Designing a minibinder against a bacterial phosphoesterase

The surface this binder covers is made of short helical stretches and the loops beside them. It offers leucines, a tyrosine, prolines and an isoleucine for nonpolar packing, along with several acidic aspartates. The binder has 68 residues and meets it with two helices.

Target sequence: MKIGVLSDTHLHSLDAGSKLASKLLNGPFTDVDVILHAGDCVFTDLENCFYPIPWYGVRGNMDVGQATLPVSRVLDLGGKKIGMIHGWGSGCDIETHVLDYFADCHLDVLIFGHSHRPVCRQLNNMLLLNPGSPTDRRSAPYHTVALLNIESDAVTAEIIRIDNRVTSKHYEKG

Starting binder: SEERRYLEKFLPLLIERFDYFRRLWIKAVRRYVVEGDHTPESLRKVEKFFDRVVKASEYIEEVIRQLQ

This is the structural model for those sequences.
């Protein structure tokens, strides 16, 4: 199972969403089964730019008026449990907060956003993933998305730089 | 209206998504039928992309109906 992961897109128009979606669908998201968005979508119709690919989102700080977006999700995808929450706070506190939020859950993957900084690392038996932002990189060196691959015996992810052609890193849950 | 203007801009996007998934569906069919890749994964891709073509087509019809 191949999963496209976005966060912090901060888009404000259908035209901008359509351009981003076309870029991703003609590139790293060509064959994705599902798209996950970790919040601060802002333009609620970004999901429609990827129609009809299955889409799951959570509420970010700037997703005002989106009462139907949950604060967090625990998804069963490809036989794995994926927790997703936007996150809050600043600096290294963000990871502490999202880890504490899911402390009592068994997760194979924890996805968050908020920092606009990509993270992909193994933490004990769980993959910790932040896709960064494809459109608003802040202090990050590149605009990024992530791919999450779920196999029967492995969970791997890679951060993908979308500013230019770059070598992706693979991350695997043993 | 704002809803009508949105739908007029959204319809070309839906047509692009229909054509995008139609091309992927044809590639998957070629792999399954012509290239002889009869793995469950190859068949799943044929079914996945066909379902997306159908869903995009159904939404295009709904948008056209709303614009009438």
């Amino acid at each position: 199972m191949k999963i496209g992961v976005l966060s912090d897109t901060h888009l404000h128009s259908l035209d901008a969403g359509s351009k981003l979606a076309s870029k991703l669908l003609n590139g790293p998201f060509t064959d994705v089964d599902v798209i996950l968005h970790a919040g601060d979508c802002v333009f609620t119709d970004l999901e429609n730019c990827f129609y009809p690919i299955p889409w799951y989102g959570v509420r970010g700080n700037m997703d005002v008026g989106q009462a139907t977006l949950p604060v967090s999700r625990v998804l069963d995808l490809g036989g794995k449990k994926i927790g997703m929450i936007h996150g809050w706070g600043s600096g290294c506190d963000i990871e502490t907060h999202v880890l504490d939020y899911f402390a009592d859950c068994h997760l194979d993957v924890l996805i968050f956003g908020h920092s606009h900084r990509p993270v992909c690392r193994q933490l004990n038996n769980m993959l910790l993933l932040n896709p960064g932002s494809p459109t608003d990189r802040r202090s990050a060196p590149y605009h990024t998305v992530a791919l999450l691959n779920i196999e029967s015996d492995a969970v791997t992810a890679e951060i993908i730089r979308i500013d230019n052609r770059v070598t992706s890193k693979h991350y695997e849950k043993g | 209206s704002e809803e009508r203007r949105y739908l007029e801009k959204f319809l070309p996007l839906l047509i692009e998504r229909f054509d995008y998934f139609r091309r992927l569906w044809i590639k998957a069919v070629r792999r399954y039928v012509v290239e002889g890749d009869h793995t469950p994964e190859s068949l799943r891709k044929v079914e996945k992309f066909f379902d997306r073509v159908v869903k995009a087509s159904e939404y295009i019809e709904e948008v056209i109906r709303q614009l009438q």

Structures and outcomes here are all computed, with each effect coming from a comparison of modelled interfaces and none from an experiment. Each mutant is compared with the reference, the best design so far. Substitutions are always in the binder, and the residues they touch are the target's unless stated otherwise.

The first mutant combines Phe10Leu and Arg52Trp. In the first helix, Phe10 rests on Leu14 and Asn48. In the second, Arg52 hydrogen-bonds to the backbone of Val32 and Asp33 and lies against Pro52 and Ile53. The predicted effect is positive, and this becomes the reference. Leu10 touches only Asn48, while Trp52 trades the hydrogen bonds for packing across Asp33, Pro52, Ile53 and Pro54. A broad ring plausibly suits this proline-rich loop, though either substitution could be responsible.

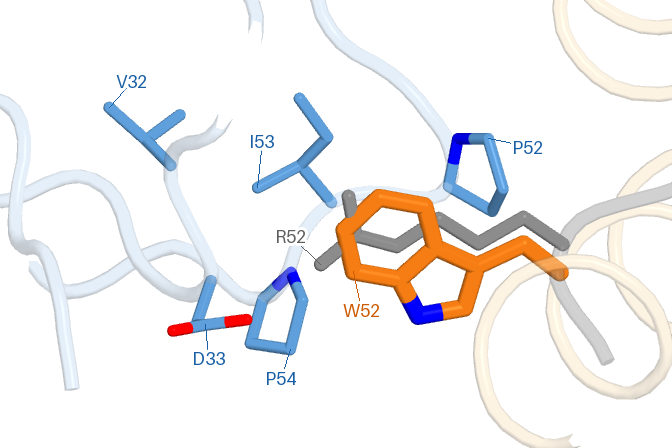
Arg52Trp beside target Asp33 and Pro52 to Pro54, with the old side chain in gray, the new one in orange and target residues in blue. Only one of the repeated predictions is pictured each time, with dashes for its possible hydrogen bonds; only those that persist from model to model count as bonds in the text.

Next come Lys45Glu and Tyr59Thr. Lys45 forms a salt bridge with Asp31, and Tyr59 hydrogen-bonds to Asn48 while leaning on Tyr51. The pair is predicted to be very harmful. Glu45 finds no lasting partner, as might be expected of an acid near an aspartate. Thr59 packs and hydrogen-bonds with Tyr51 but misses Asn48, as does the binder's Leu10 now.

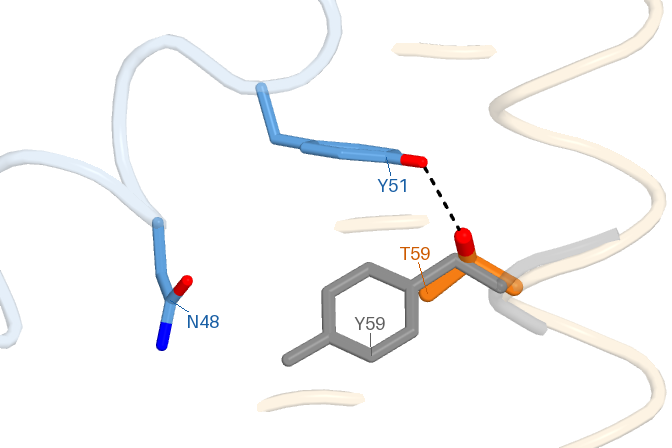
Tyr59Thr with target Asn48 and Tyr51.

Arg17Leu is paired with Trp52Arg. Arg17 lies along Leu25 and hydrogen-bonds to the backbone of Cys49, while Trp52 covers the proline loop. The predicted effect is strongly negative, and the model cannot place the binder reliably. Arginine at 52 was compatible with docking in the starting design, so suspicion falls on Leu17, whose side chain cannot donate a hydrogen bond.

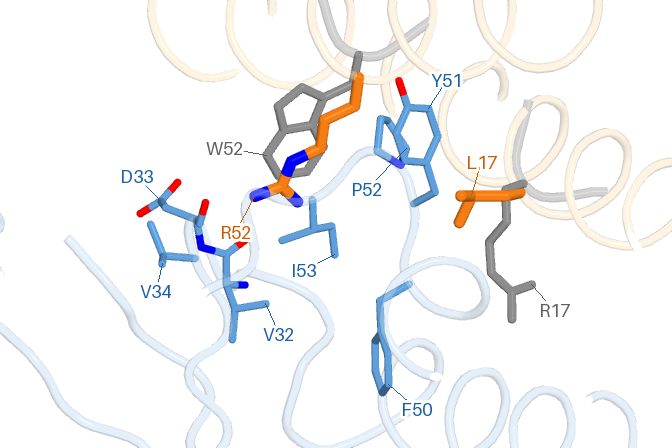
Arg17Leu and Trp52Arg laid onto the earlier design's pose, near target Val32 to Val34 and Phe50 to Ile53.

Lys9Arg and Tyr59Val replace a lysine that only grazes Leu14 and Asp15, and the tyrosine that reaches Asn48 and Tyr51. This mutant is predicted to be harmful. Arg9 gains a salt bridge with Asp15, but Val59 keeps only Tyr51, and the binder's Leu10 and Lys55 lose their packing. An extra charge pair apparently does not make up for those losses.

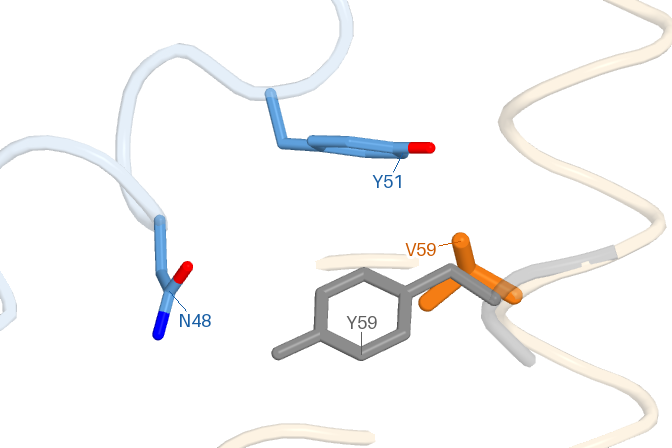
Tyr59Val with target Asn48 and Tyr51.

In the reference, Phe21 sits on Pro52 and Ile53, and Lys55 on Pro52. Introducing Phe21His and Lys55Arg is predicted to be harmless, without enough change to replace the reference. His21 lets go of Ile53 while Arg55 adds Tyr51, so a small loss and a small gain may cancel.

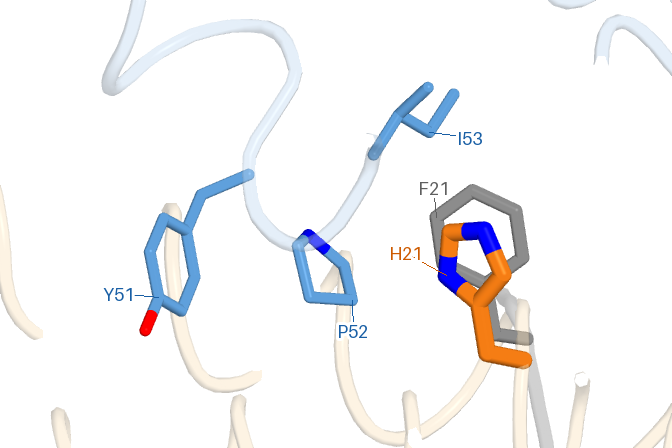
Phe21His with target Tyr51, Pro52 and Ile53.

Leu10Trp and Phe21Tyr enlarge the side chains lying against Asn48 and against Pro52 and Ile53, respectively. Here the predicted effect is negative and large. Trp10 adds Leu14 and the binder's Lys55 picks up Tyr51, but Tyr21 loses Ile53 and the binder's Tyr20 comes away from Leu25 altogether. The added bulk may shift how the first helix sits.

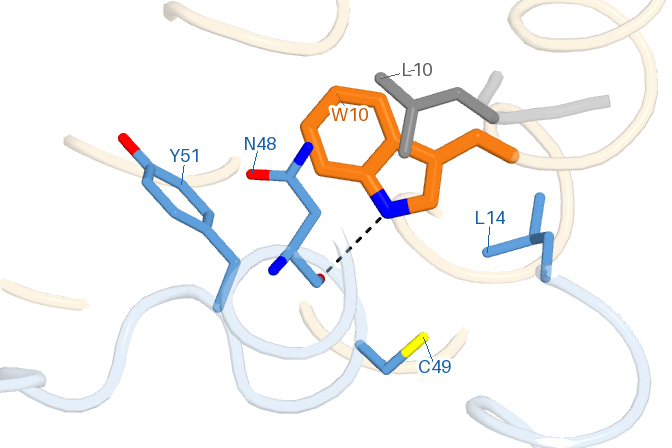
Leu10Trp with target Leu14, Asn48, Cys49 and Tyr51.

Trp52Phe and Tyr59Arg alter the ring over Asp33 and the proline loop, and the contact with Asn48 and Tyr51. The predicted effect is neutral, so the reference stays. Phe52 gives up Asp33 but still covers Pro52, Ile53 and Pro54, and Arg59 reproduces both of the tyrosine's contacts. Each seems a workable stand-in.

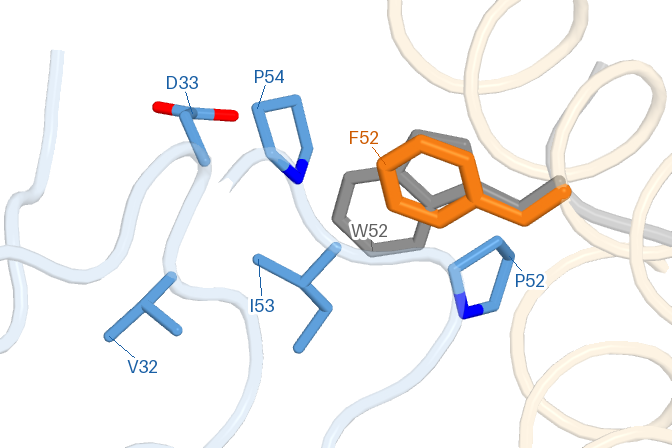
Trp52Phe with target Val32, Asp33 and Pro52 to Pro54.

Arg17Trp removes the arginine spanning Leu25 and the Cys49 backbone, and Lys48Arg changes a lysine paired with Asp33. Together they are predicted to be severely harmful, leaving no trustworthy docked structure. Since position 48 keeps its charge, the likelier cause is the rigid ring at 17, which may be unable to follow arginine's path to the backbone.

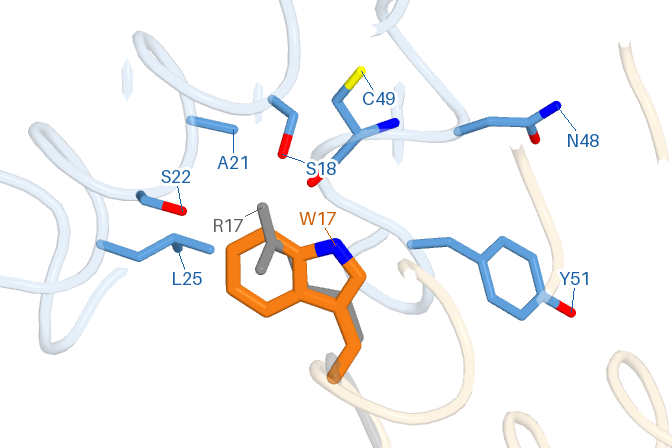
Arg17Trp laid onto the earlier design's pose, with target residues including Leu25 and Cys49.

Phe21Tyr and Trp52Arg change two rings that both lie on Pro52 and Ile53. The predicted effect is negative. Arg52 recovers its backbone hydrogen bonds to Val32 and Asp33, but neither new residue touches Ile53. The binder's Lys55 gains Tyr51, while its Leu13, Tyr20 and Lys45 each lose a contact. Nonpolar cover of this loop may be worth more than those hydrogen bonds.

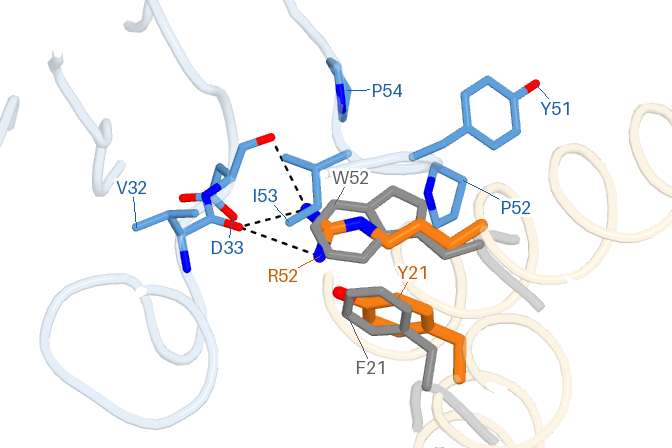
Trp52Arg and Phe21Tyr with target Val32, Asp33 and Tyr51 to Pro54.

Lys45Arg and Lys55Trp act on the salt bridge to Asp31 and the packing on Pro52. This combination is predicted to be harmless but no improvement, and it is not kept. Arg45 preserves the bridge, and Trp55 reaches Tyr51 as well as Pro52, which suggests that position 55 has room to spare.

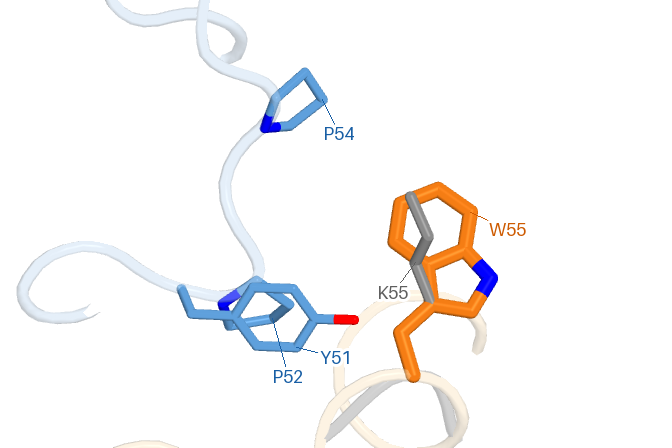
Lys55Trp with target Tyr51, Pro52 and Pro54.

Lys55Ile comes with Tyr59Trp, replacing the lysine on Pro52 and the tyrosine bonded to Asn48 and packed on Tyr51. The prediction is for a very harmful change. Ile55 touches Tyr51 and Pro52, and Trp59 packs on Asn48 and Tyr51 without the hydrogen bond. The binder's Leu10 and Leu14 lose their holds on Asn48 and Tyr51, so crowding around Tyr51 may be displacing the first helix.

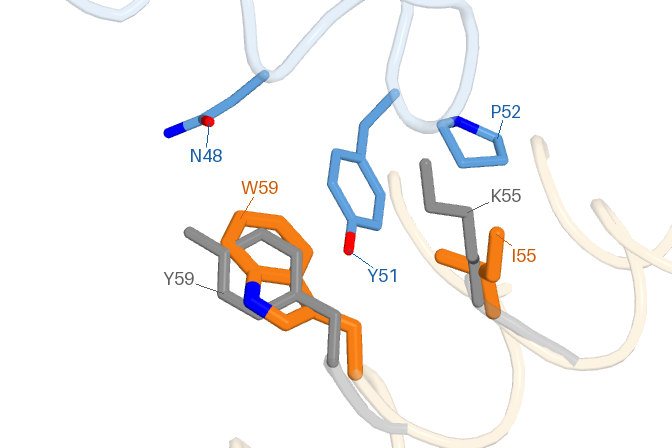
Tyr59Trp and Lys55Ile with target Asn48, Tyr51 and Pro52.

Tyr20Phe takes the hydroxyl from a ring that packs on Leu25 and hydrogen-bonds to its backbone, while Tyr59Arg again replaces the partner of Asn48 and Tyr51. The pair is predicted to be helpful, and both substitutions enter the reference. Phe20 keeps Leu25 and Arg59 keeps Tyr51, with neither hydrogen bond surviving. The contacts do not explain the gain, although a hydroxyl can cost more to strip of water than its bond repays.

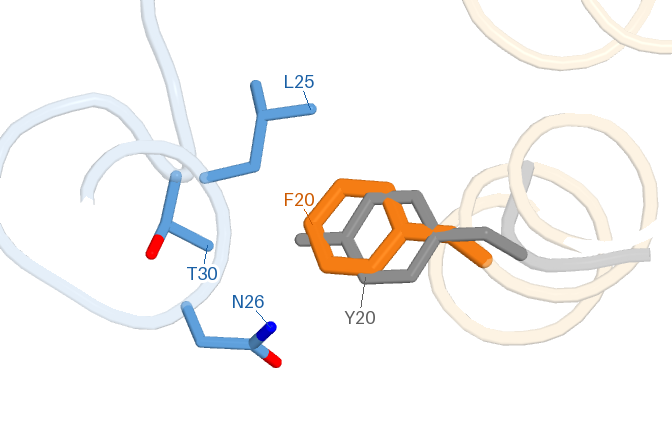
Tyr20Phe with target Leu25, Asn26 and Thr30.

Leu13Gly and Lys55Arg change a leucine nestled among Leu14, Ser18 and Cys49, and the lysine on Pro52. The predicted effect is negative. Gly13 makes no stable contact, although Arg55 adds Tyr51 and the binder's Arg17 gains contacts from Cys49 to Tyr51. Arg55 appeared earlier in a harmless mutant, so glycine is the likelier problem, since it leaves a gap and tends to weaken helices.

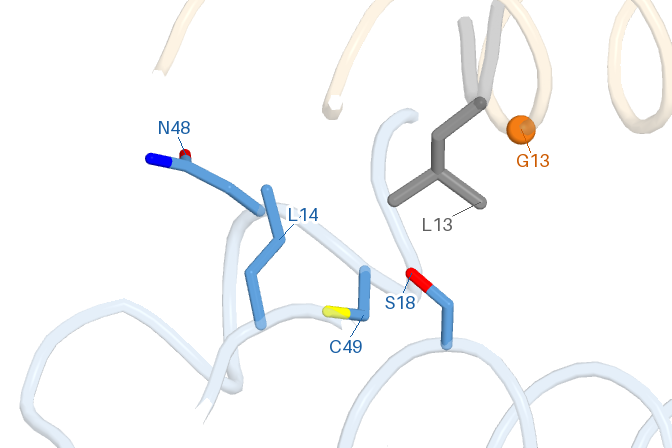
Leu13Gly with target Leu14, Ser18, Asn48 and Cys49.

Arg17Phe and Arg59Ile put hydrocarbon side chains in place of the arginine on Leu25 and Cys49 and the one on Tyr51. These are predicted to be highly harmful, and the binder's placement again becomes uncertain. All three mutants lacking Arg17 share this fate, which points to that residue even though each carries another substitution.

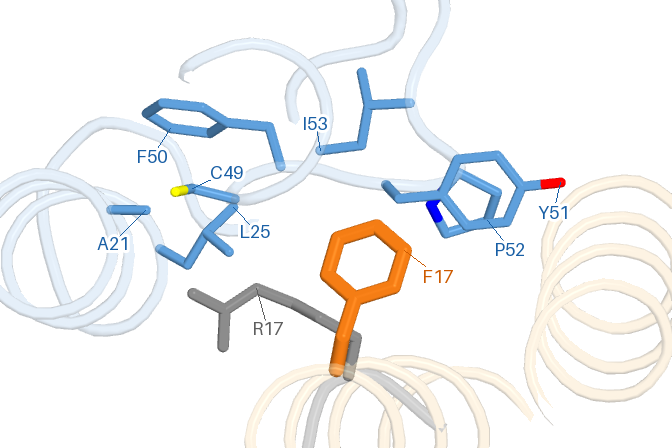
Arg17Phe laid onto the earlier design's pose, with target Ala21, Leu25 and Cys49 to Ile53.

Leu10 touches Asn48 and Arg59 touches Tyr51. With Leu10Ile and Arg59His, the predicted effect is negative. Ile10 switches to Leu14 and His59 stays on Tyr51, while the binder's Tyr6 loses the target's Leu14 and the binder's own Leu14 loses Tyr51. Isoleucine branches close to the backbone, which may disturb its neighbours' packing.

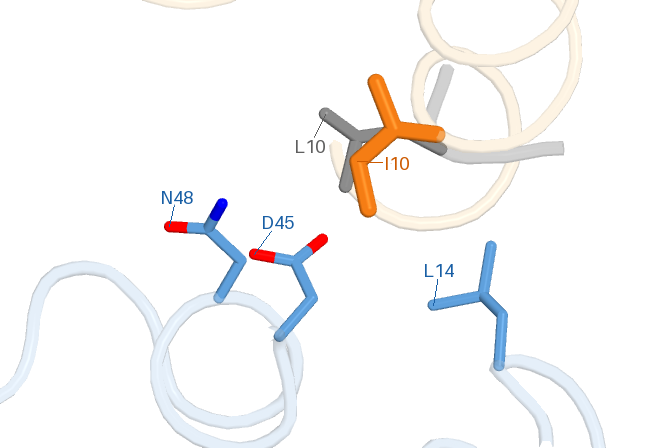
Leu10Ile with target Leu14, Asp45 and Asn48.

Phe20Tyr restores the hydroxyl on the ring against Leu25, and Arg59Leu shortens the side chain on Tyr51. The predicted effect is sharply negative. Tyr20 regains its bond to the Leu25 backbone and Leu59 still packs on Tyr51, so the contacts offer little explanation. This sequence differs from the previous reference only at 59, suggesting that leucine fits poorly there.

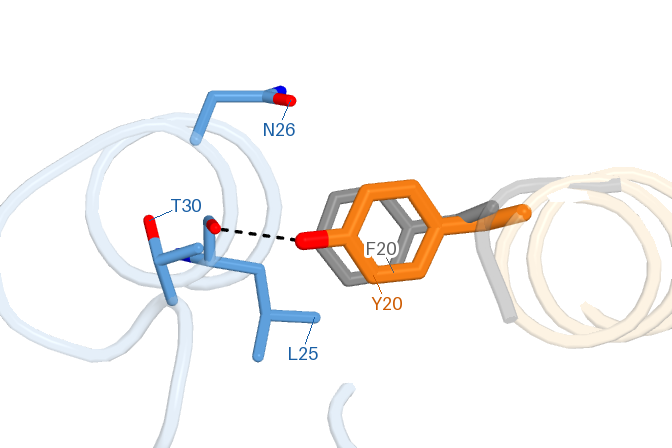
Phe20Tyr with target Leu25, Asn26 and Thr30.

Phe20Tyr is also tried with Arg59Ala, changing the same partners of Leu25 and Tyr51. This is predicted to be harmful, though less so than the leucine version. Tyr20 now bonds to the backbone of both Leu25 and Thr30, and Ala59 still touches Tyr51. Simply reaching Tyr51 does not seem to be enough.

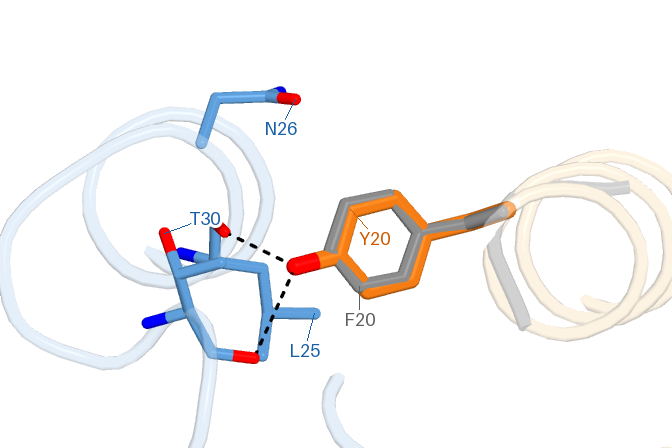
Phe20Tyr, from the Arg59Ala mutant, with target Leu25, Asn26 and Thr30.

Arg44Gly and Arg59Ser replace an arginine salt-bridged to Asp33 and the one lying on Tyr51. The predicted effect is negative. Gly44 has no persistent contact, while Ser59 remains against Tyr51. The lost bridge, a looser helix and the shorter side chain at 59 could all contribute.

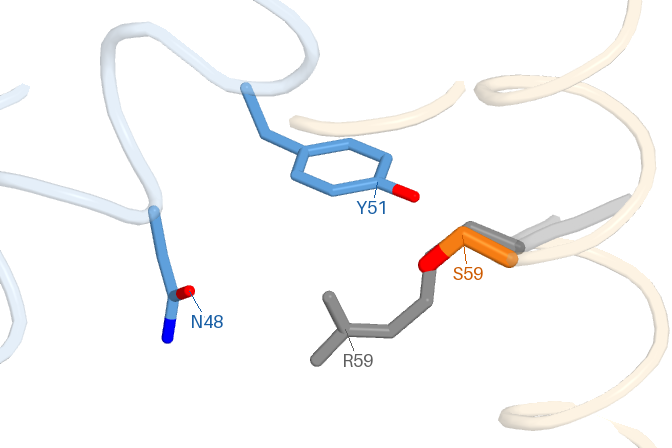
Arg59Ser with target Asn48 and Tyr51.

The best design overall carries Phe10Leu, Tyr20Phe, Arg52Trp and Tyr59Arg. Its interface is modelled with confidence and is predicted to be far better than that of the starting binder.

Final binder: SEERRYLEKLLPLLIERFDFFRRLWIKAVRRYVVEGDHTPESLRKVEKFFDWVVKASERIEEVIRQLQ

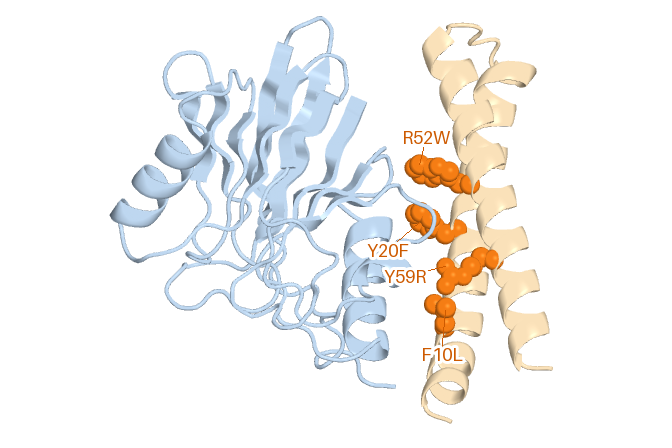
The final complex, with the target in pale blue, the binder in pale orange and side chains that differ from the start as orange spheres.

On the binder's first helix, the predictions favor keeping Arg17, which both packs on the target's Leu25 and bonds to its Cys49 backbone. Around it they favor leucines at 10 and 13 and phenylalanines at 20 and 21, with histidine tolerated at 21 in one pairing. Tyr6, never varied, holds the target's Leu14, Asp45 and Asn48.

On the second helix, they favor tryptophan or phenylalanine at 52 over the target's proline loop, and positive charges at 44, 45 and 48 toward its Asp31 and Asp33. Position 55 appears to accept lysine, arginine or tryptophan, while 59 does best with arginine or tyrosine, both long with polar tips, against the target's Tyr51.

Because substitutions came in pairs, individual preferences remain inferences. With that caveat, the predictions argue against nonpolar replacements at 17, glycine at 13 or 44, an acid at 45, tyrosine at 21, tryptophan or isoleucine at 10, and short, branched or very bulky side chains at 59.